Scientist: The target is the NUDIX hydrolase from Chloroflexia.
Target sequence: MKDRRPTFSGEPVAAVGGVVYRKNRRNQIELLLIKKEGGLWSLPKGHIEQGETHSGALLREIHEETGISGSAEQRLCAVSYTILKGGSPRTKIVTYYLVRATGGRPKPSKKEHIARVKWFALATAQNRIKRARLRAIIQQATALLTDGTTPAL
Starting binder, our first template: EEEIDIDEYLDGASDSLEDRVKVAKEIVKKYPEYSKKIIIVSADLLSEYYGVDFDKIIDLIEEN

Predicted complex (target, then binder):
């Protein structure tokens, strides 16, 4: 099985994800997490469709998965990795953004196989996420939210 | 066109190499027609992330 590392060339598959936040009645920051059927807690994420901007795709995907409306804010990071599409290797790039919630109530989408959507206090959200990559993304968002800087789009 | 995103399955697992190898084995079971490609793509992801030899990860995924 040695020397079989994949080689590929093709247009990347593009996706967006978000750290969605709000302030509760006590002015404390809460983050929106999703839990897919059979899975652990994670962040809302989805593909960019042809003709969409990152912001458009991001807000559409968040609303479809969670019932939450939002406003896209600062870009946090981008990650890339290899997937299979139609049986062929392709690069996938996921760009993550800070998102301010502007309305709606958590409503898990059966169509998207979302079992739970819930607001968590900031520290609790960090503890519920098991994956280091996602925790690092939340830590980037937390730094922005707790240093008093919130860029407007 | 079917998309198999191994990294998305990893969102549901801990960061341990052992758990992520287990995820790769589960995806192979789900898509047996793509098993060789899934093993290769998984090993590429995991070797890069953990700095472990690519062929060693191949061996781990193929173990019983």
């Amino acid at each position: 099985m040695k020397d079989r590392r994949p080689t590929f060339s093709g247009e990347p598959v593009a996706a967006v994800g978000g750290v969605v936040y709000r302030k509760n009645r006590r002015n404390q920051i809460e983050l929106l997490l999703i839990k897919k059927e059979g899975g652990l807690w994670s962040l809302p994420k989805g593909h960019i469709e042809q003709g969409e901007t990152h912001s458009g795709a991001l807000l559409r995907e968040i609303h479809e998965e969670t019932g939450i409306s939002g406003s896209a804010e600062q870009r946090l990071c981008a990650v890339s990795y290899t997937i299979l599409k139609g049986g062929s290797p392709r690069t996938k790039i996921v760009t993550y953004y800070l998102v301010r919630a502007t309305g709606g109530r958590p409503k898990p989408s059966k169509k998207e196989h979302i079992a739970r959507v819930k607001w968590f206090a900031l520290a609790t959200a960090q503890n519920r996420i098991k994956r280091a990559r996602l925790r690092a993304i939340i830590q980037q968002a937390t730094a922005l939210l707790t240093d008093g800087t919130t860029p407007a789009l | 066109e079917e998309e198999i995103d191994i990294d998305e399955y990893l969102d549901g697992a801990s960061d341990s190499l052992e758990d992520r190898v287990k995820v790769a084995k589960e995806i192979v079971k789900k898509y047996p027609e793509y098993s060789k490609k899934i093993i290769i793509v998984s090993a590429d992801l995991l070797s890069e992330y953990y700095g472990v030899d690519f062929d060693k990860i191949i061996d781990l995924i193929e173990e019983n």
Every structure and every binding outcome we discuss is computed by a structure prediction model; no assay has measured any of it. The first change on the binder is K36Y, in helix 3. Claim: the K36Y variant and the template bind the target about equally. True or false?

Colleague: The binder's K36 has no steady contact with the target. False; the variant is predicted to bind better, so it becomes the template. Y36 itself only grazes the target's R4. Elsewhere, the binder's D7 gains hydrogen bonds and packing at T82 but loses its salt bridge with R131, while D5 loses its polar contacts with Y81 and K92. The gains at T82 may outweigh those losses, but the contacts don't settle it.

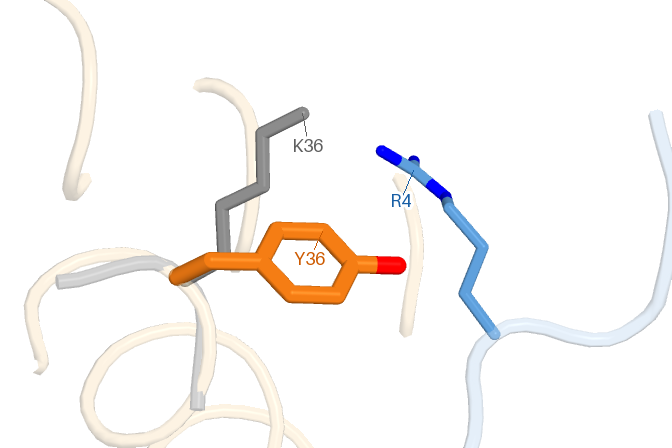
K36Y on the binder beside the target's R4, with the old side chain in gray, the new one in orange and the target in blue. Throughout, dashed lines are the polar contacts of just the one model drawn; some don't hold up in repeat predictions, and the text doesn't count them.

Scientist: Next is E3P, in the binder's N-terminal loop. Does E3P leave binding unchanged?

Colleague: E3 is busy: it hydrogen-bonds to the target's H47, packs against I83, and forms salt bridges with K85 and K92. No, predicted binding goes down, and by a large margin, so the template stays as it is. The model can't place P3 with confidence. Proline has no charge to offer the two lysines, which is probably part of the loss.

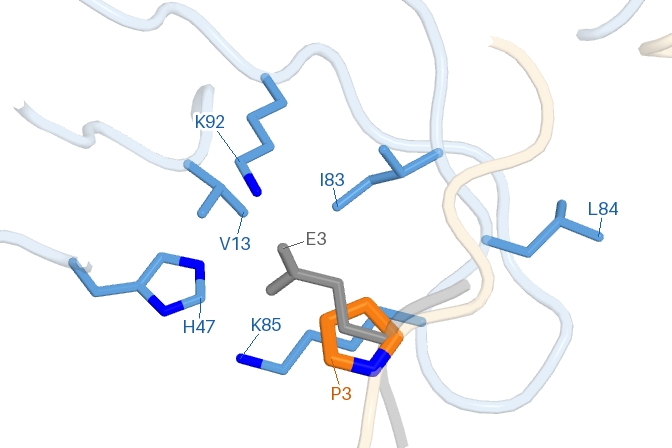
E3P on the binder, with the target's H47, I83, K85 and K92 among the residues drawn.

Scientist: Two positions along that loop, the change is D5N. Does the D5N variant retain less affinity for the target than the template?

Colleague: In the current template, D5 packs against the target's Y81 and I83. No, it is predicted to hold more, and D5N joins the template. N5 packs against the same two residues, so the listed contacts don't explain the gain. All we can say is that the side chain keeps a similar size and polarity while giving up its negative charge.

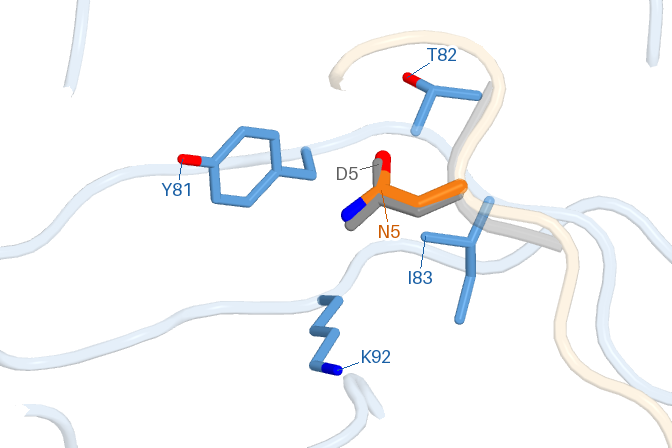
D5N on the binder, with the target's Y81, T82, I83 and K92.

Scientist: Now Y34D, in the loop just before helix 3. Can Y34D be regarded as beneficial for engagement of the target?

Colleague: Y34 lays its ring against the target's G87. No, the change is predicted to be detrimental, and the template is kept. D34 makes only light contact with L84 and G87. A small charged side chain offers much less surface than an aromatic ring, which probably accounts for the drop.

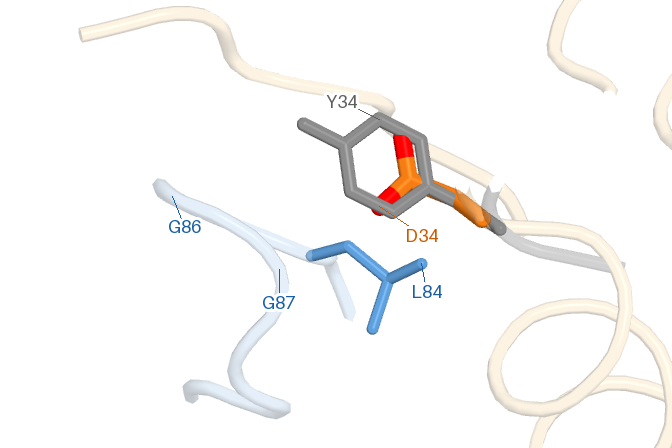
Y34D on the binder, with the target's L84, G86 and G87.

Scientist: Back to position 5, now an asparagine. Predict the consequence of N5T for target engagement.

Colleague: N5 packs on the target's Y81 and I83. Probably much weaker engagement, so N5 stays in the template. T5 still packs on both residues, so its own contacts don't explain the result. The differences are nearby: D7 loses its backbone-to-backbone hydrogen bond with T82, and E8 loses a salt bridge with R131. Those losses may be what costs the design.

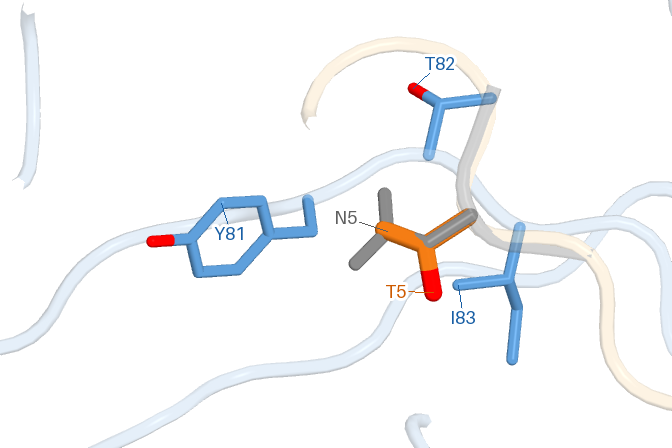
N5T on the binder, with the target's Y81, T82 and I83.

Scientist: This step combines three changes: Y9E in helix 1, K29R in helix 2 and D44M in helix 3. With respect to the target, is the triple variant predicted to be an improvement on the template?

Colleague: Y9 and K29 have no steady contact with the target. D44 forms a salt bridge with R5 and packs on P6. Yes, a predicted improvement, and all three changes enter the template. E9 now pairs with the target's R131, R29 still touches nothing steadily, and M44 gives up the salt bridge but packs on P6 and F8. Opposite charge at 9 and a greasy side chain at 44 both look suitable, but the step can't say which change matters.

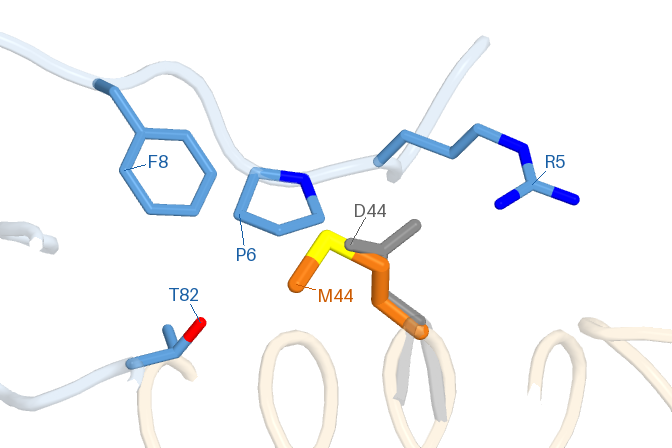
D44M on the binder, with the target's R5, P6, F8 and T82.

Scientist: Another triple: E3D in the N-terminal loop, D11L in helix 1 and M44R in helix 3. Claim: this variant and the template bind the target about equally. True or false?

Colleague: E3 bonds to H47, packs on I83 and pairs with K92. D11 is the anchor at the end of helix 1: it packs on R131, A132 and R133, bonds to their backbone, and forms a salt bridge with R133. M44 covers P6 and F8. False; the variant is predicted to bind far worse, and the template stands. None of the three new residues is placed with confidence. Losing D11's charge and putting an arginine near the target's own R5 could both hurt, but the effects can't be separated.

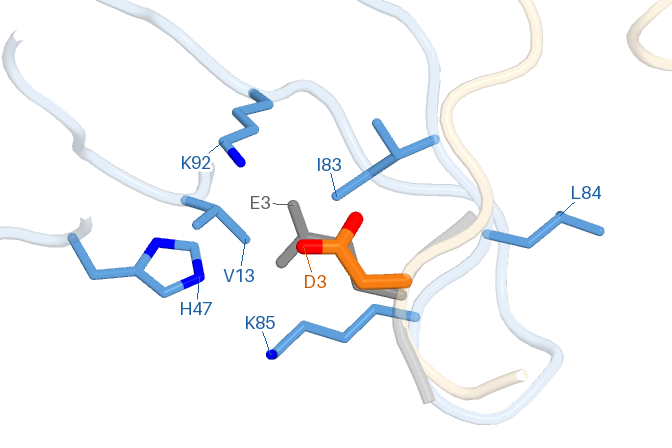
E3D on the binder, with the target's H47, I83, K85 and K92 among the residues drawn.

Scientist: The next step has D7E and E9A in helix 1, plus I58L in helix 4. Does this combination leave binding unchanged?

Colleague: D7 packs on Y81 and T82, hydrogen-bonds with T82 and R133, and has a salt bridge with R133. E9 pairs with R131, and I58 packs on R4. No, predicted binding drops sharply, and the template is unchanged. E7 keeps the T82 hydrogen bonds and the R133 salt bridge but loses some packing, A9 touches nothing steadily, and L58 still packs on R4. The lost charge at 9 may contribute, though no single change can be blamed.

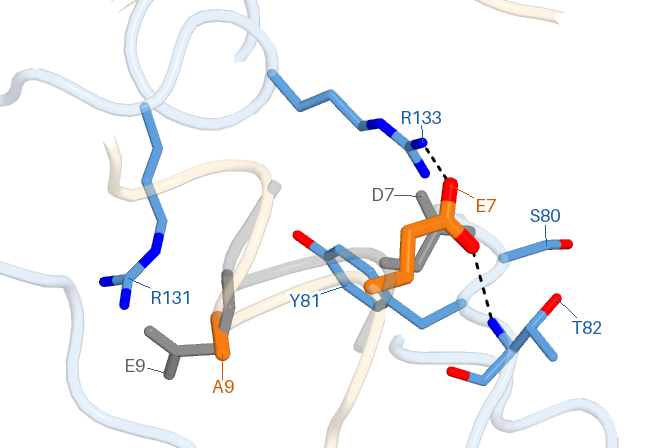
D7E and E9A on the binder, with the target's S80, Y81, T82, R131 and R133.

Scientist: Here E3D returns, together with F54W and I58T in helix 4. Does this variant retain less affinity for the target than the template?

Colleague: E3 contacts H47, I83 and K92; F54 packs on R4 and R5; I58 packs on R4. Yes, it is predicted to retain less, so the template stays. D3 now pairs with K85 instead, W54 reaches P6 as well as R4 and R5, and T58 has no steady contact. The shorter acid at 3 and the smaller, more polar residue at 58 are both plausible causes, and the step doesn't separate them.

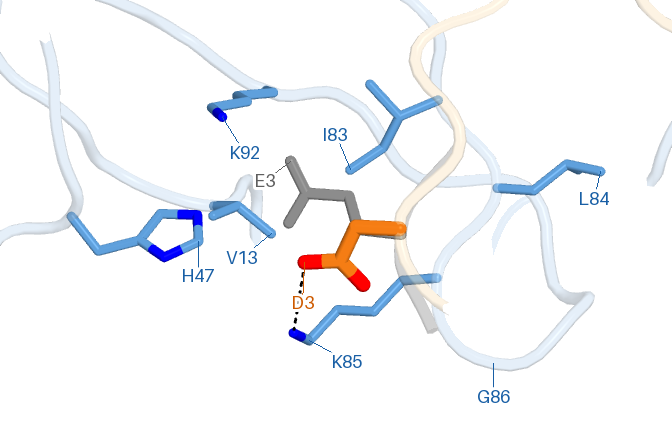
E3D on the binder, with the target's H47, I83, K85 and K92 among the residues drawn.

Scientist: Three changes again: N5Y in the loop, with Y36Q and L45S in helix 3. Can they be regarded as beneficial for engagement of the target?

Colleague: N5 packs on Y81 and I83, Y36 just brushes R4, and L45 packs on T82. No, the set is predicted to be strongly detrimental, and the template holds. Y5 actually gains contacts, reaching K45 and K92 on the target, while Q36 and S45 have no steady ones. More contact at 5 evidently doesn't rescue the design. The loss of L45's greasy packing may matter, but the changes came together.

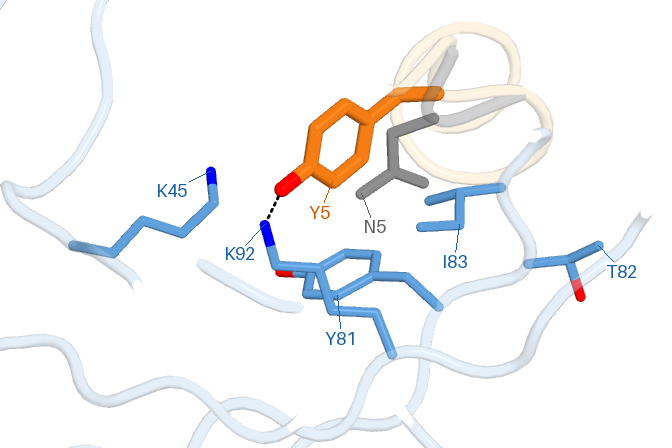
N5Y on the binder, with the target's K45, Y81, T82, I83 and K92.

Scientist: Then L45E, alone in helix 3. Predict the consequence of L45E for target engagement.

Colleague: L45 packs on the target's T82. Probably much weaker engagement; L45 stays in the template. E45 hydrogen-bonds to T82 instead, and N5 loses its packing on Y81 and I83. A charged side chain in place of a greasy one is a likely reason, since the new hydrogen bond doesn't make up for the change.

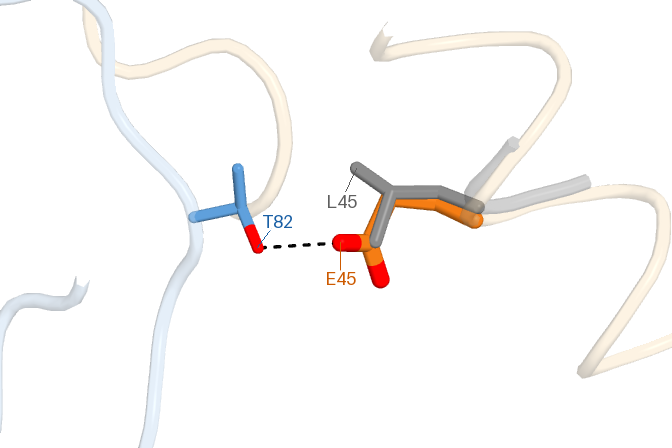
L45E on the binder, with the target's T82.

Scientist: In helix 1, the change is E8F. Would the E8F variant be predicted to improve on the template?

Colleague: E8 forms salt bridges with the target's K45 and R131, packs on Y81 and R131, and hydrogen-bonds to R131 through its backbone. No, the two are predicted to be roughly equal, so the template is kept. F8 loses the salt bridges but retains the backbone bond and packs on Y81, R131 and L134. Aromatic packing probably compensates for the missing charge here.

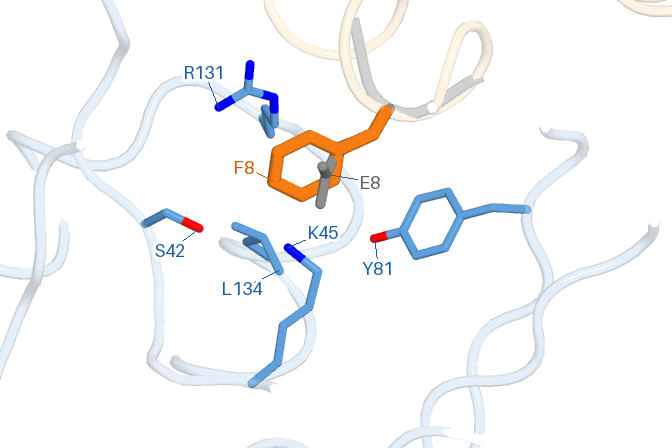
E8F on the binder, with the target's K45, Y81, R131 and L134 among the residues drawn.

Scientist: Now V41Y, in the middle of helix 3. Claim: the V41Y variant and the template bind the target about equally. True or false?

Colleague: V41 packs on P6, T82 and P89. False; the variant is predicted to bind far worse, and V41 remains. Y41 packs on F8, L84 and P89, giving up P6 and T82, and M44 loses its own contact with P6. The bulkier ring probably doesn't fit where the small valine did.

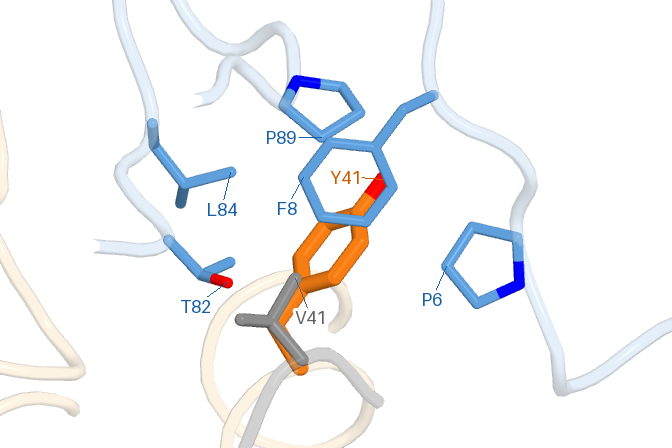
V41Y on the binder, with the target's P6, F8, T82, L84 and P89.

Scientist: At the end of helix 1, the change is D11G. Does D11G leave binding unchanged?

Colleague: D11 packs on R131, A132 and R133, bonds to the backbone there, and has a salt bridge with R133. No, predicted binding goes down, and D11 stays in the template. G11 only skims R131, and E8 and E9 both lose their salt bridges with R131. Glycine has no side chain to replace the acid's contacts, which is the likely reason.

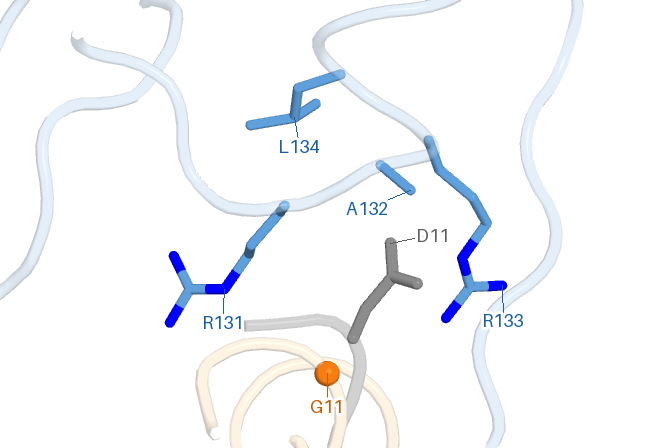
D11G on the binder, with the target's R131, A132, R133 and L134.

Scientist: In helix 4, we have D55E. Does the D55E variant retain less affinity for the target than the template?

Colleague: D55 forms a salt bridge with the target's R4. No, it is predicted to retain about the same, so the template doesn't change. E55 makes the same salt bridge. The negative charge is preserved, and the extra length seems to make little difference.

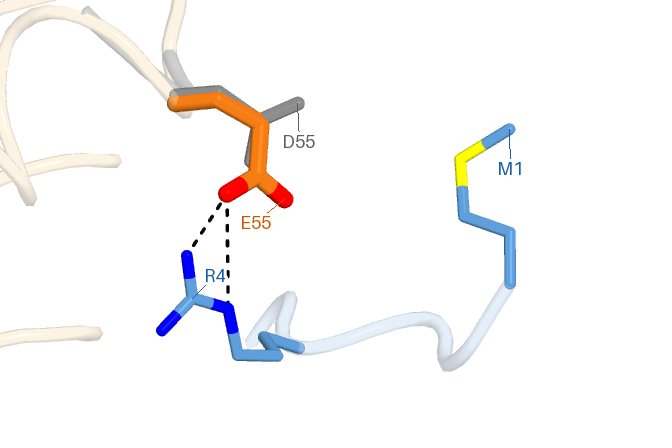
D55E on the binder, with the target's M1 and R4.

Scientist: Position 11 again, with D11K. Can D11K be regarded as beneficial for engagement of the target?

Colleague: D11's contacts are as before: packing, backbone bonds, and the salt bridge with R133. No, the change is predicted to be severely detrimental, and the template keeps D11. K11 still packs on R133, but now sets one positive charge near another. Repulsion in place of attraction is the probable cause.

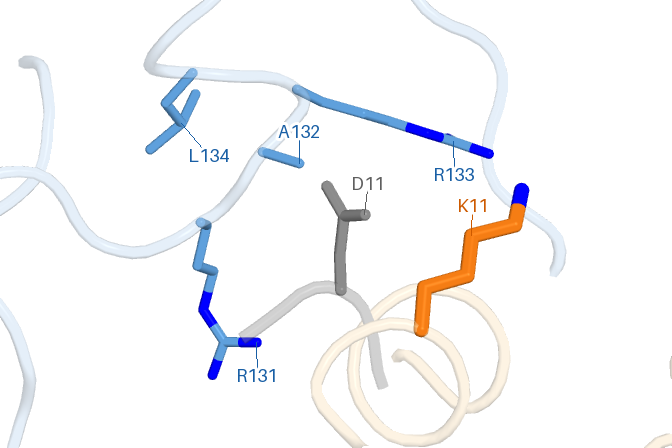
D11K on the binder, with the target's R131, A132, R133 and L134.

Scientist: In the N-terminal loop, the change is I4V. Predict the consequence of I4V for target engagement.

Colleague: I4 meets the target through a backbone-to-backbone hydrogen bond with L84. Probably no change in engagement, and the template stays. V4 makes the same bond. Since the backbone does the work, trimming a greasy side chain slightly would be expected to matter little.

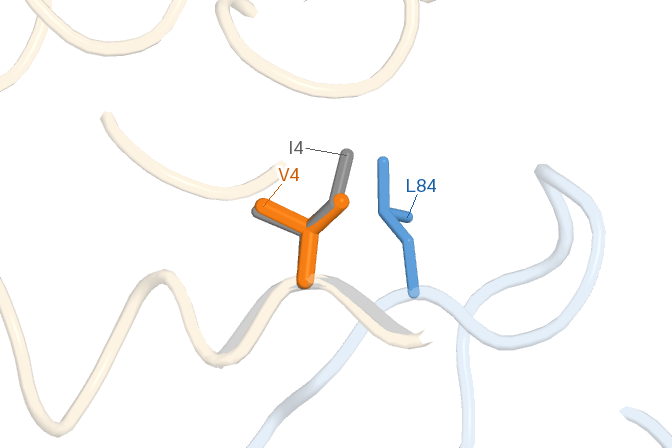
I4V on the binder, with the target's L84.

Scientist: And I38V, in helix 3: is this variant predicted to be an improvement on the template?

Colleague: I38 has only a marginal contact with the target's L84. No, it is predicted to be roughly equal, so I38 is retained. V38 has the same marginal contact. The two side chains are similar, and neither offers the target much.

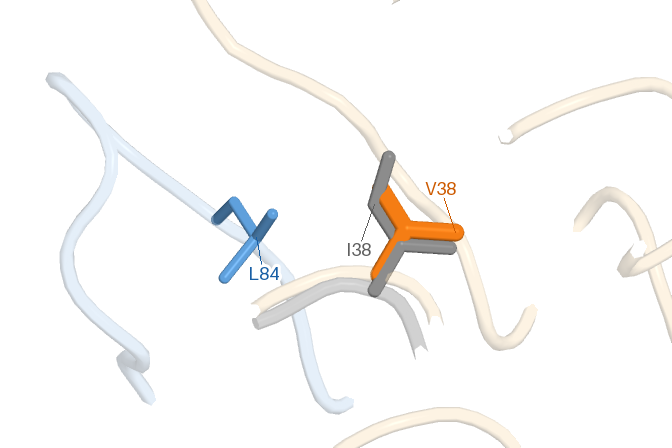
I38V on the binder, with the target's L84.

Scientist: Position 11 once more, with D11M. Claim: the D11M variant and the template bind the target about equally. True or false?

Colleague: D11 still holds R131, A132 and R133 through packing, backbone bonds and a salt bridge. False; the variant is predicted to bind worse, and the template is unchanged. M11 barely reaches R133, and D7 loses its backbone hydrogen bond to R133. Methionine has length but no charge, so it probably can't replace the acid.

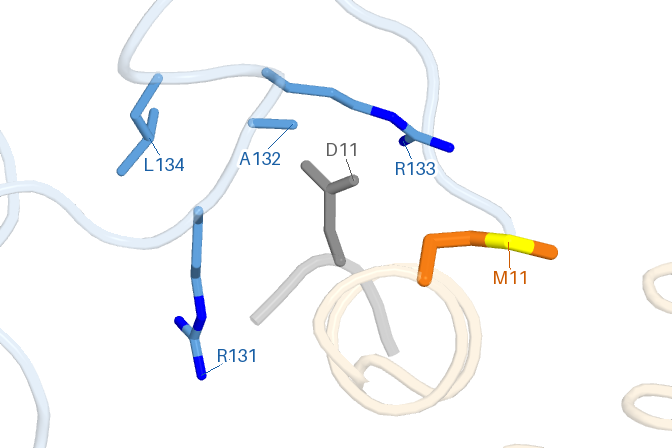
D11M on the binder, with the target's R131, A132, R133 and L134.

Scientist: Which design is the overall best, then?

Colleague: The template as it stands, carrying K36Y, D5N, Y9E, K29R and D44M. It is predicted to bind far better than the starting design.
Final binder: EEEINIDEELDGASDSLEDRVKVAKEIVRKYPEYSYKIIIVSAMLLSEYYGVDFDKIIDLIEEN

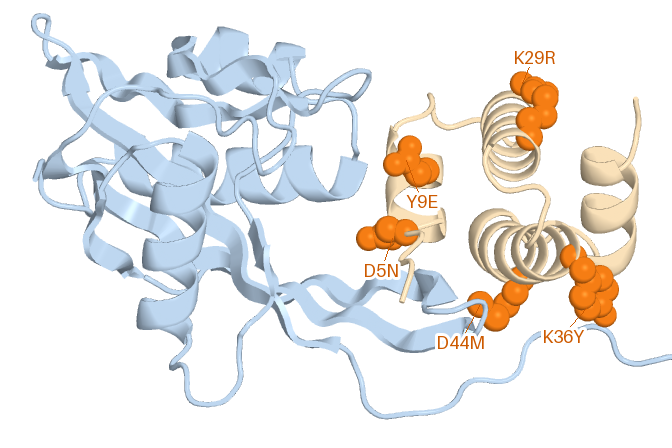
The whole final complex, with the target in pale blue, the binder in pale orange, and the side chains that differ from the start as orange spheres.

Scientist: So what does this target want from a binder?

Colleague: The predictions favor acids facing its positive patches. D11 is the clearest case: glycine and methionine there are worse, lysine is far worse, and leucine fails in a combination. D7 and E9 also pair with the target's arginines, though they were only replaced together. E3 serves H47 and K92. Proline there is far worse, and aspartate appears only in losing combinations, so glutamate looks like the safer choice.

Scientist: Is charge always needed there?

Colleague: No. At 8, phenylalanine does about as well as glutamate. At 5, asparagine is favored over aspartate and, by a wide margin, over threonine; tyrosine fails too, but in company.

Scientist: And helix 3?

Colleague: It wants greasy side chains of the right size against P6, F8, T82 and P89. Keep valine at 41, since tyrosine is far worse, and leucine at 45, since glutamate is far worse. Methionine at 44 arrived with a winning set, so its own share is unproven. Just before the helix, Y34's ring is preferred to aspartate. At 36, tyrosine is favored over lysine, for reasons the contacts leave unclear.

Scientist: Where is there freedom?

Colleague: In close swaps: I4V, I38V and D55E are all predicted to be neutral. What to avoid is positive charge facing the target's arginines, charge in the greasy helix 3 surface, and bulk at 41. It also pays to look beyond the contact list: N5T keeps its own contacts and is still predicted to be far worse.